# Designing a nanobody against the zinc uptake regulation protein

The target is the zinc uptake regulation protein of Gammaproteobacteria, a regulator of genes for zinc import. The binding site is mostly helical, with adjoining strand and loop residues, and mixes aromatic and charged side chains.

Target sequence: MAKQDQEKILSQAKKICQARNVRLTPQREEVLRLIAAQPCSISAYDLLDLLRISEPQAKPPTIYRGLEFLLEQGFIHKIESTNSYVICHHFEDPKHTSVMLICDSCGSVRRK

Starting nanobody: EVQLVESGGGLVQAGGSLRLSCVASGITVRGRFMAWYRQPPGNERDWVATIYGSRTDYADSVKGRFTVSRDNAKNTLYLQMNSLEPEDTATYYCWDFDRNIWGQGTLVTVSS

Co-folded model of the target and the binder:
Amino acid sequence: MAKQDQEKILSQAKKICQARNVRLTPQREEVLRLIAAQPCSISAYDLLDLLRISEPQAKPPTIYRGLEFLLEQGFIHKIESTNSYVICHHFEDPKHTSVMLICDSCGSVRRK
Amino acid sequence: EVQLVESGGGLVQAGGSLRLSCVASGITVRGRFMAWYRQPPGNERDWVATIYGSRTDYADSVKGRFTVSRDNAKNTLYLQMNSLEPEDTATYYCWDFDRNIWGQGTLVTVSS
């Protein structure tokens, strides 16, 4: 994912959280940032490994709560077939319904 | 239908051991991000241990005393609890992260 897209995603998520009166804590923001930085989707346990690079004491509940929050806000989607997570690129549009096709090699959204 | 069924709880004296079992149906336990939680009387559920792939993590209060494992052939998750203390008294729950499914719980009572 392009770096400018990542910065837009984080900025949009902050604005949406402010408007909804919910808190995008530093830890929730970092989980979102890690997901946005991936070229494809990412599993919960790979995400924990990435978080532990900067937060070596992070425990699995940190990831559970972060993913639950981000799913609830519509910032990410779960890909059930691979048990992985990917950014929702249109979460500012409440009528938007993402249709995602999983590619064979990495679980990315439809680009093929 | 996906179900998780815990067993092995009971009354045990402080210093004793118990092994809890969580038999899964409708999913396979192999490689899944699964956890044990416990709910002490009158309190909220607390995280105890997580297993994902070949990796395990523990709450500080049980580290060194409890071991989470799985037997893929029996489709079962285990919690071996050693050196039990009265503070370990709780209903213990098995949890699957991806399906967000809980078992019914099994009561462990540790007497002094």

All structures and outcomes here are computational predictions, untested by experiment. Residues are numbered sequentially along each chain, not by an antibody scheme. Every mutation is made in the binder, and each variant is compared with the current lead, the best design so far, beginning with the starting nanobody.

## Trial 1

The binder is altered by serine in place of Tyr52, a CDR2 residue that rests against target Tyr45 and Leu48 and hydrogen-bonds to target Arg52. Its predicted grip is thereby greatly loosened. No reliable binding pose emerges, probably because serine is too short to reach these partners.

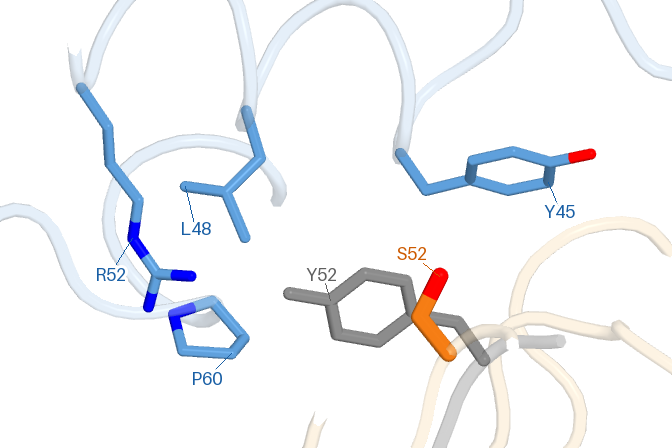
Serine in place of Tyr52 near target Tyr45, Leu48 and Arg52, with the old side chain gray, the new one orange and target residues blue. These views use one predicted model apiece and draw its polar contacts as dashes; the text follows the consensus of the predictions, so the two can differ.

## Trial 2

Glutamate goes in place of Phe97, which extends from CDR3 to target Ala44, Tyr64, Leu67 and Tyr85. Of the two designs, the better predicted binder is the current lead. The variant has no dependable pose, suggesting that, in this setting, a carboxylate cannot make up for the lost nonpolar contact.

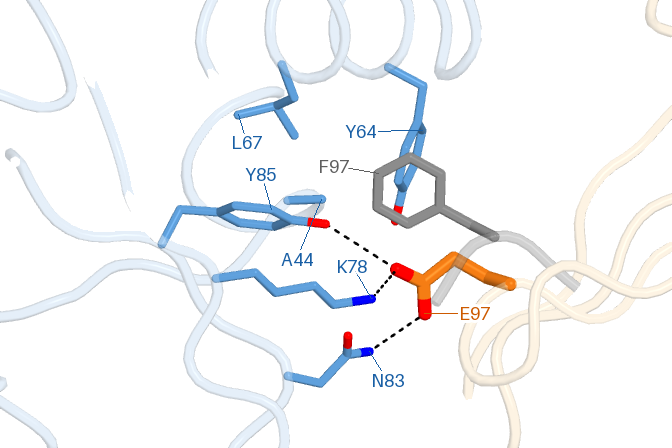
Glutamate in place of Phe97 among target Ala44, Tyr64, Leu67 and Tyr85.

## Trial 3

Glutamate in place of Phe97 is now joined by serine in place of Thr50 and tryptophan in place of Tyr58. These CDR2 residues respectively touch target Pro60 and graze target Lys59. Due to the three mutations, the modelled interaction is undermined. The pose is again uncertain, so the additions evidently do not rescue the glutamate.

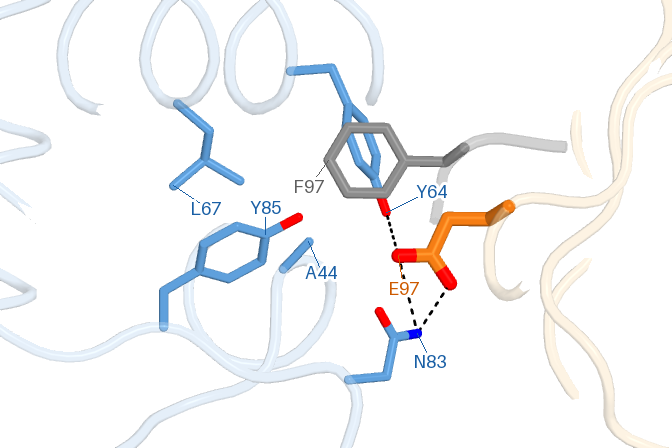
Glutamate in place of Phe97 near target Ala44, Tyr64 and Tyr85.

## Trial 4

The binder receives glutamine in place of Asp98, a CDR3 residue that lies against target Asn83 and holds target Lys78 by a salt bridge and a backbone hydrogen bond. Its computed grip weakens sharply. No trustworthy pose remains, perhaps because this design depends on the charge pair.

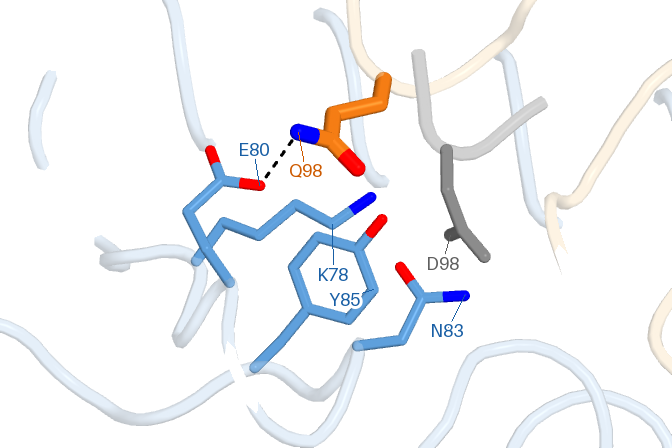
Glutamine in place of Asp98 near target Lys78, Glu80 and Asn83.

## Trial 5

Lysine is put in place of Arg99, a CDR3 residue that only brushes target Lys78. Neither design is clearly the better predicted binder, so the current lead stays. The lysine makes no lasting target contact, and there was apparently little to lose.

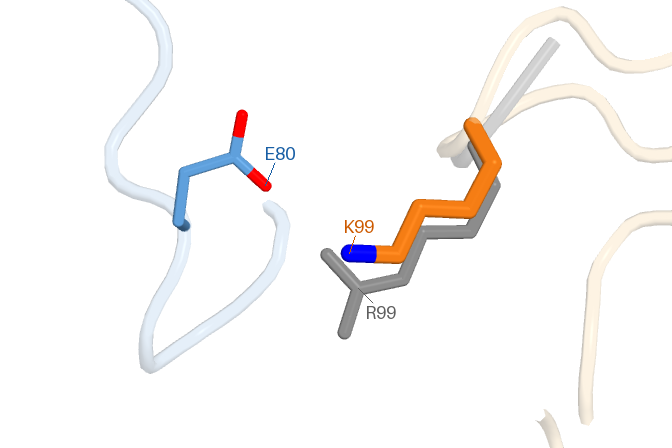
Lysine in place of Arg99 beside target Glu80.

## Trial 6

This variant has valine in place of Phe33, lysine in place of Tyr58 and tryptophan in place of Arg99. Phe33, in CDR1, leans on target Ala44 and Pro60, while the other two hardly reach the target. Due to these mutations, the predicted interaction is severely undermined. The binder cannot be placed with confidence, and no single change can be blamed.

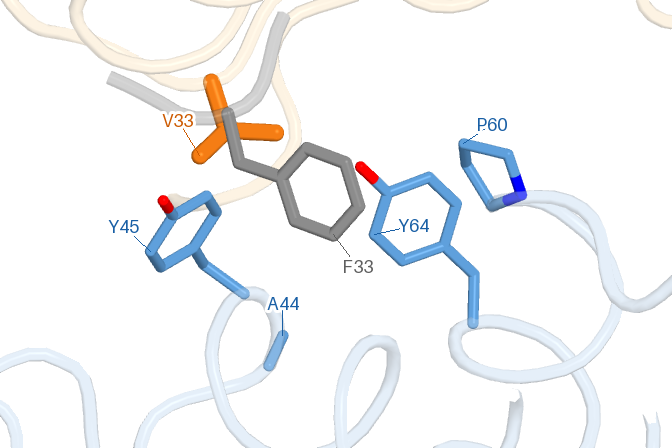
Valine in place of Phe33 near target Ala44, Tyr45, Pro60 and Tyr64.

## Trial 7

Phenylalanine in place of Tyr52 keeps the ring that meets target Tyr45 and Leu48 but removes the hydroxyl bonded to target Arg52. The binder's modelled grip is greatly loosened, and its pose becomes uncertain. Together with trial 1, this suggests that the starting design needs both ring and hydroxyl.

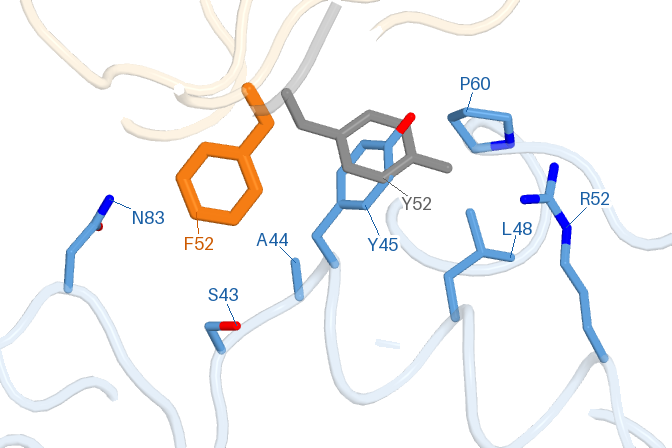
Phenylalanine in place of Tyr52 near target Tyr45, Leu48 and Arg52.

## Trial 8

Tyrosine in place of Phe33 adds a hydroxyl to the ring lying against target Ala44 and Pro60. Of the two designs, the current lead is by far the better predicted binder. The variant finds no convincing pose, possibly because there is no room to lengthen this side chain.

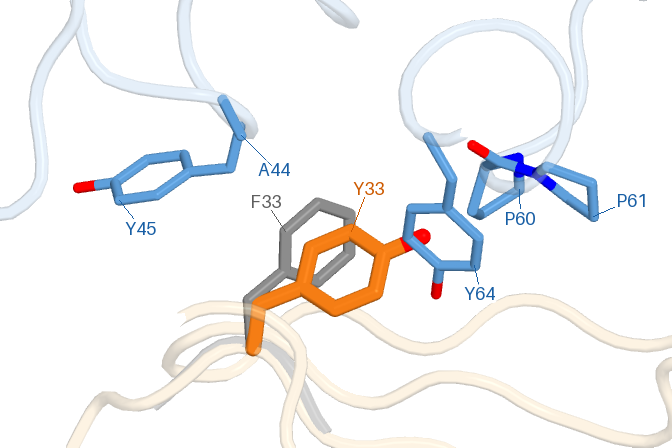
Tyrosine in place of Phe33, overlaid on the earlier design's pose near target Ala44, Pro60 and Tyr64.

## Trial 9

Serine in place of Phe33 removes the ring beside target Ala44 and Pro60 altogether. Due to this mutation, the predicted interaction is reinforced, and the variant becomes the current lead.

Ser33 touches and hydrogen-bonds to target Tyr45, while binder Tyr58 gains a backbone hydrogen bond to target Lys59. A small polar residue may let the surfaces settle together in a way that neither aromatic ring permits.

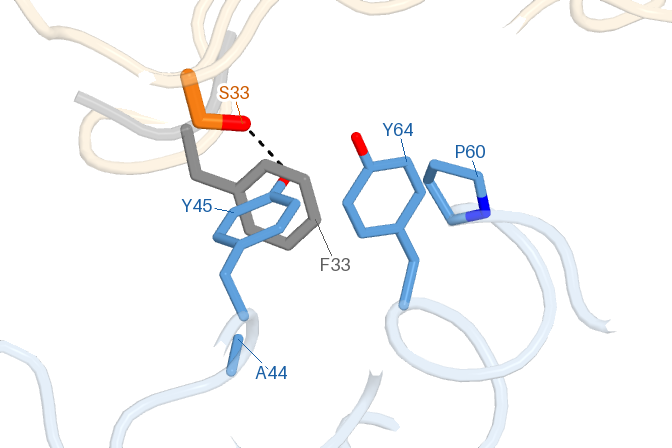
Serine in place of Phe33 near target Ala44, Tyr45, Pro60 and Tyr64.

## Trial 10

The binder is altered by glutamate in place of Asp57, glutamate in place of Phe97 and glutamine in place of Asp98. In the current lead, Asp57 of CDR2 forms a salt bridge with target Arg52 and touches Pro60. Phe97 contacts target Ala44 and Tyr64, and Asp98 only skims target Lys78 and Asn83. The predicted grip is tightened, and all three mutations are carried forward.

Glu57 keeps the aspartate's contacts. Glu97 hydrogen-bonds to target Asn83 and Tyr85, and Gln98 rests on Asn83 and bonds to the backbone of target Glu80. Both make backbone hydrogen bonds to target Lys78, while binder Thr50 gains contact with target Tyr45.

Both CDR3 mutations were unfavorable alone in the starting design. They may now be supported by each other, by Ser33 or by Glu57, but this trial cannot apportion the credit.

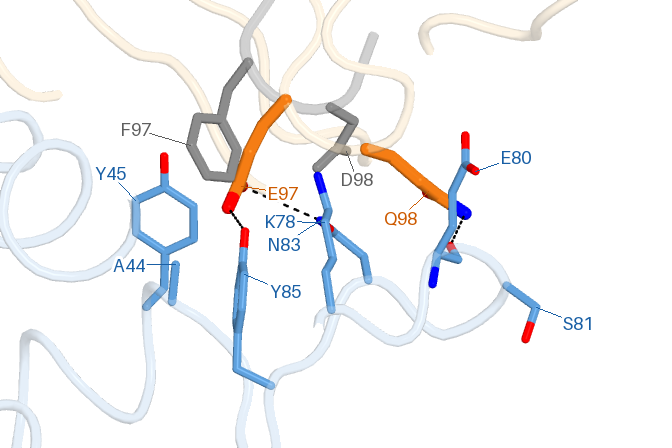
Glutamate in place of Phe97 and glutamine in place of Asp98 near target Lys78, Glu80, Asn83 and Tyr85.

## Trial 11

Isoleucine goes in place of Arg99, which now lies against target Glu80 and forms a salt bridge with it. Of the two designs, the current lead is expected to bind better. Isoleucine keeps no stable contact, so the lost charge pair is the likely cost. Lysine, tolerated in trial 5, kept the charge and was tried before this bridge appeared.

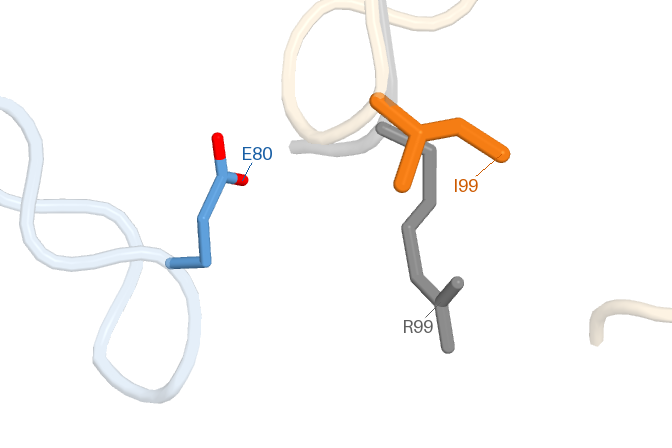
Isoleucine in place of Arg99 beside target Glu80.

## Trial 12

This variant has tyrosine in place of Ser33, glutamate in place of Tyr52 and aspartate in place of Glu57. Ser33 and Tyr52 both contact target Tyr45, and Glu57 meets target Arg52 and Pro60. Due to these mutations, the computed interaction is badly undermined. No credible pose results, consistent with earlier losses at positions 33 and 52, though the effects cannot be separated.

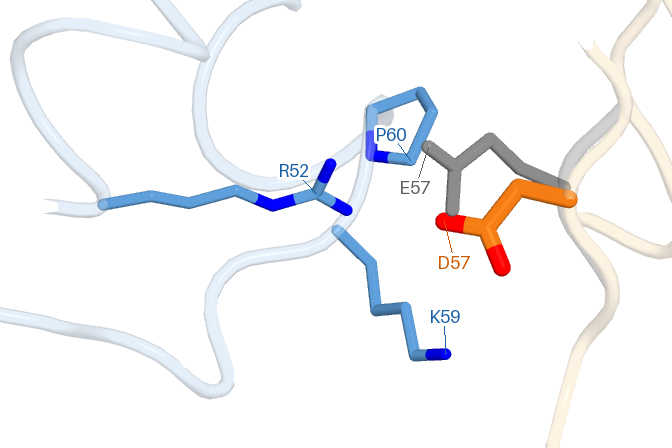
Aspartate in place of Glu57, overlaid on the earlier design's pose near target Arg52, Lys59 and Pro60.

## Trial 13

The binder takes threonine in place of Arg55, phenylalanine in place of Tyr58 and isoleucine in place of Glu97. Arg55, in CDR2, forms a salt bridge with target Asp49 close to the like-charged target Arg52. Tyr58 grazes target Lys59, and Glu97 bonds to target Lys78, Asn83 and Tyr85. The predicted grip is greatly loosened, leaving the pose unresolved. Losing polar side chains at both 55 and 97 is a plausible cause.

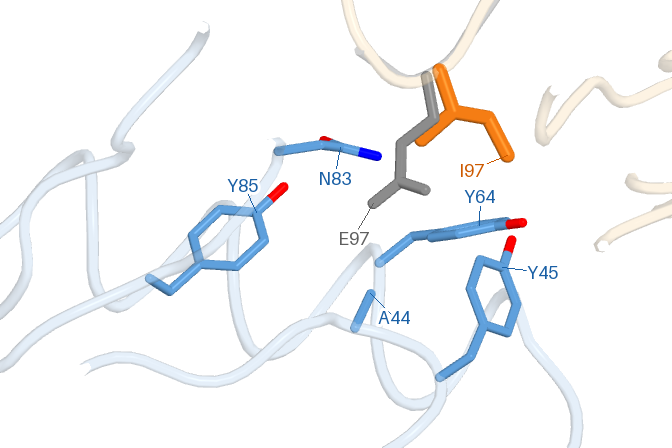
Isoleucine in place of Glu97, overlaid on the earlier design's pose near target Tyr64, Asn83 and Tyr85.

## Trial 14

Here the mutations are tryptophan in place of Thr50, tyrosine in place of Arg55 and tryptophan in place of Tyr58. Thr50 touches target Tyr45 and Pro60 and hydrogen-bonds to Tyr64, Arg55 pairs with target Asp49, and Tyr58 is peripheral. The current lead is much the better predicted binder. The variant has no reliable pose, which could reflect crowding, the lost salt bridge or both.

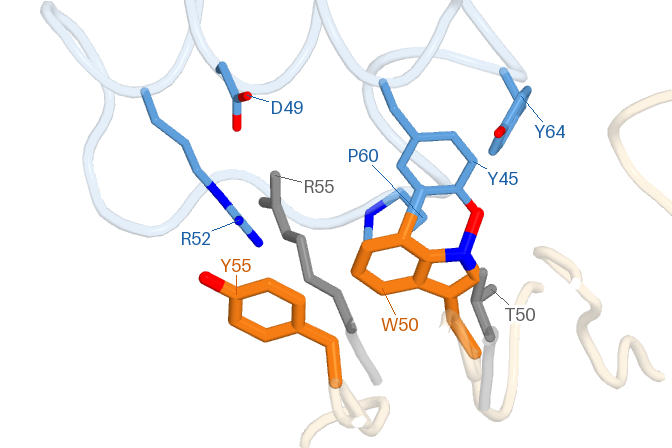
Tryptophan in place of Thr50 and tyrosine in place of Arg55 near target Tyr45, Asp49, Pro60 and Tyr64.

## Trial 15

Aspartate in place of Glu57 shortens the side chain that meets target Arg52 and Pro60. Due to this reversal, the modelled interaction is undermined. Both contacts survive, and binder Glu97 even gains one with target Tyr64, so the contacts do not explain the loss. Glutamate's extra reach may allow better salt bridge geometry.

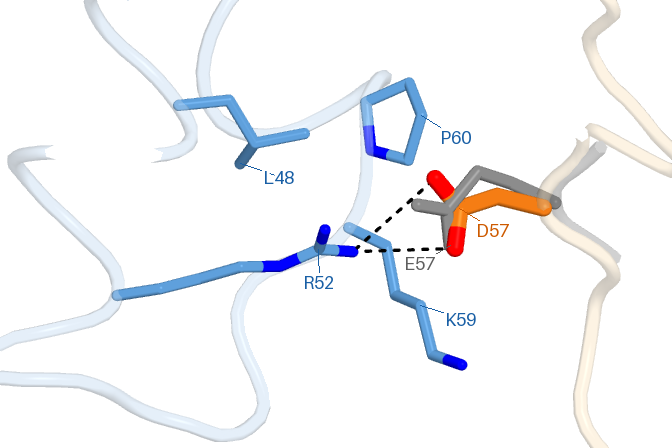
Aspartate in place of Glu57 near target Arg52, Lys59 and Pro60.

## Trial 16

The binder is altered by leucine in place of Arg55, the partner of target Asp49. Its expected grip is thereby much looser, and no dependable pose is found. As in trials 13 and 14, position 55 has lost its charge. The salt bridge seems to outweigh any repulsion from target Arg52.

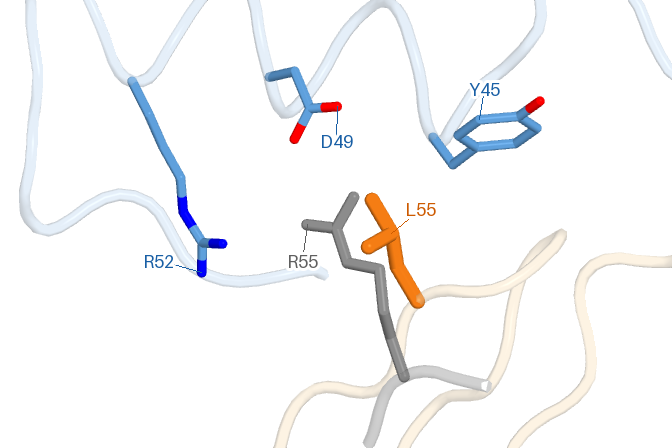
Leucine in place of Arg55 near target Tyr45, Asp49 and Arg52.

## Trial 17

Leucine goes in place of Trp95, whose ring rests on target Tyr64 from CDR3. Of the two designs, the current lead is predicted to bind far better.

Leucine makes no persistent contact, and binder Thr50 loses its hydrogen bond to target Tyr64. Binder Glu97 trades its bonds to target Lys78 and Tyr85 for a bond to Tyr45 and contact with Tyr64. The large ring probably helps hold the surrounding polar network in position.

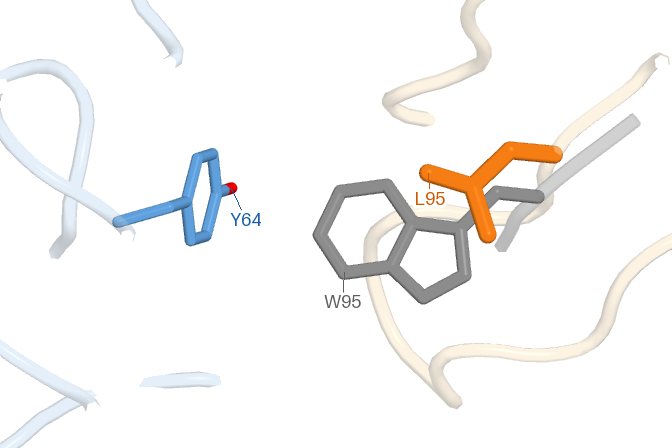
Leucine in place of Trp95 beside target Tyr64.

## Trial 18

Serine in place of Thr50 trims a methyl group from the residue that touches target Tyr45 and Pro60 and bonds to Tyr64. Due to this mutation, the predicted interaction is reinforced, and the variant becomes the current lead.

Ser50 keeps only the Pro60 contact, but its neighbors rearrange. Binder Ser33 moves its hydrogen bond from target Tyr45 to Tyr64, binder Glu97 also bonds to Tyr64, and binder Arg55 settles against Tyr45. The freed space may allow this fit. In trial 3 the same serine came with other mutations and without Ser33.

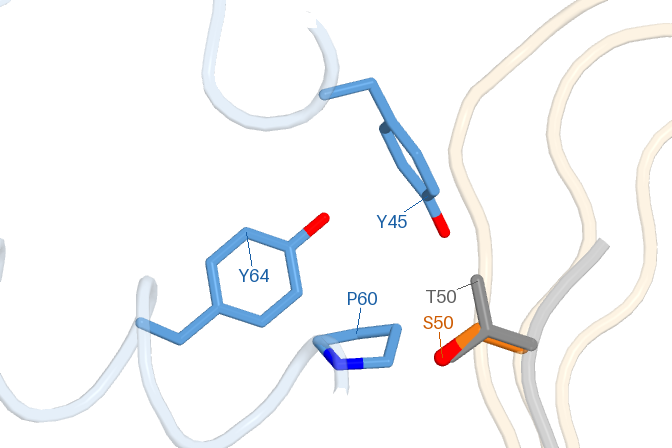
Serine in place of Thr50 near target Tyr45, Pro60 and Tyr64.

## Trial 19

The binder receives histidine in place of Tyr58, which makes only glancing contact with target Lys59. Its predicted grip is essentially unchanged, and the current lead stays. Histidine is just as marginal a contact, suggesting that this side chain contributes little.

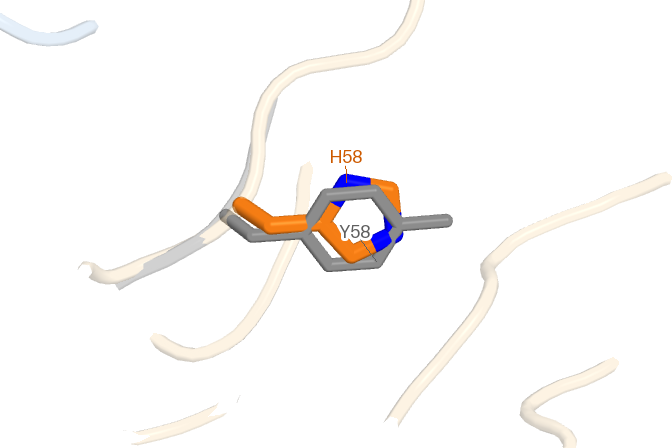
Histidine in place of Tyr58, with no target residue close enough to be drawn.

## What the target wants from a binder

The best design is that of trial 18, with Ser33, Ser50, Glu57, Glu97 and Gln98 as its changes. It is predicted to bind far better than the starting nanobody, through a confidently modelled interface.

Final nanobody: EVQLVESGGGLVQAGGSLRLSCVASGITVRGRSMAWYRQPPGNERDWVASIYGSRTEYADSVKGRFTVSRDNAKNTLYLQMNSLEPEDTATYYCWDEQRNIWGQGTLVTVSS

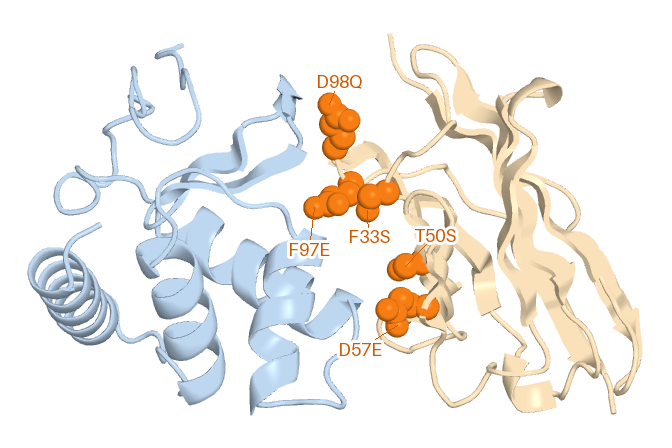
The final complex, with the target pale blue, the binder pale orange and side chains that differ from the start as orange spheres.

The predictions favor aromatic anchors beside small polar residues. Binder Trp95 lies against target Tyr64 and binder Tyr52 against target Tyr45, while serine suits positions 33 and 50. Framework Trp47, never varied, covers target Lys59, Pro60 and Pro61.

They also favor complementary charges: binder Arg55 for target Asp49, Glu57 for target Arg52, and Arg99 for target Glu80. Binder Glu97 and Gln98 supply hydrogen bonds around target Lys78, Asn83 and Tyr85, but were favored only together, alongside Ser33 and Glu57.

The changes to avoid, on these predictions, are aromatic rings at binder position 33, replacing Tyr52, shrinking Trp95, shortening Glu57 and removing the positive charge at 55 or 99.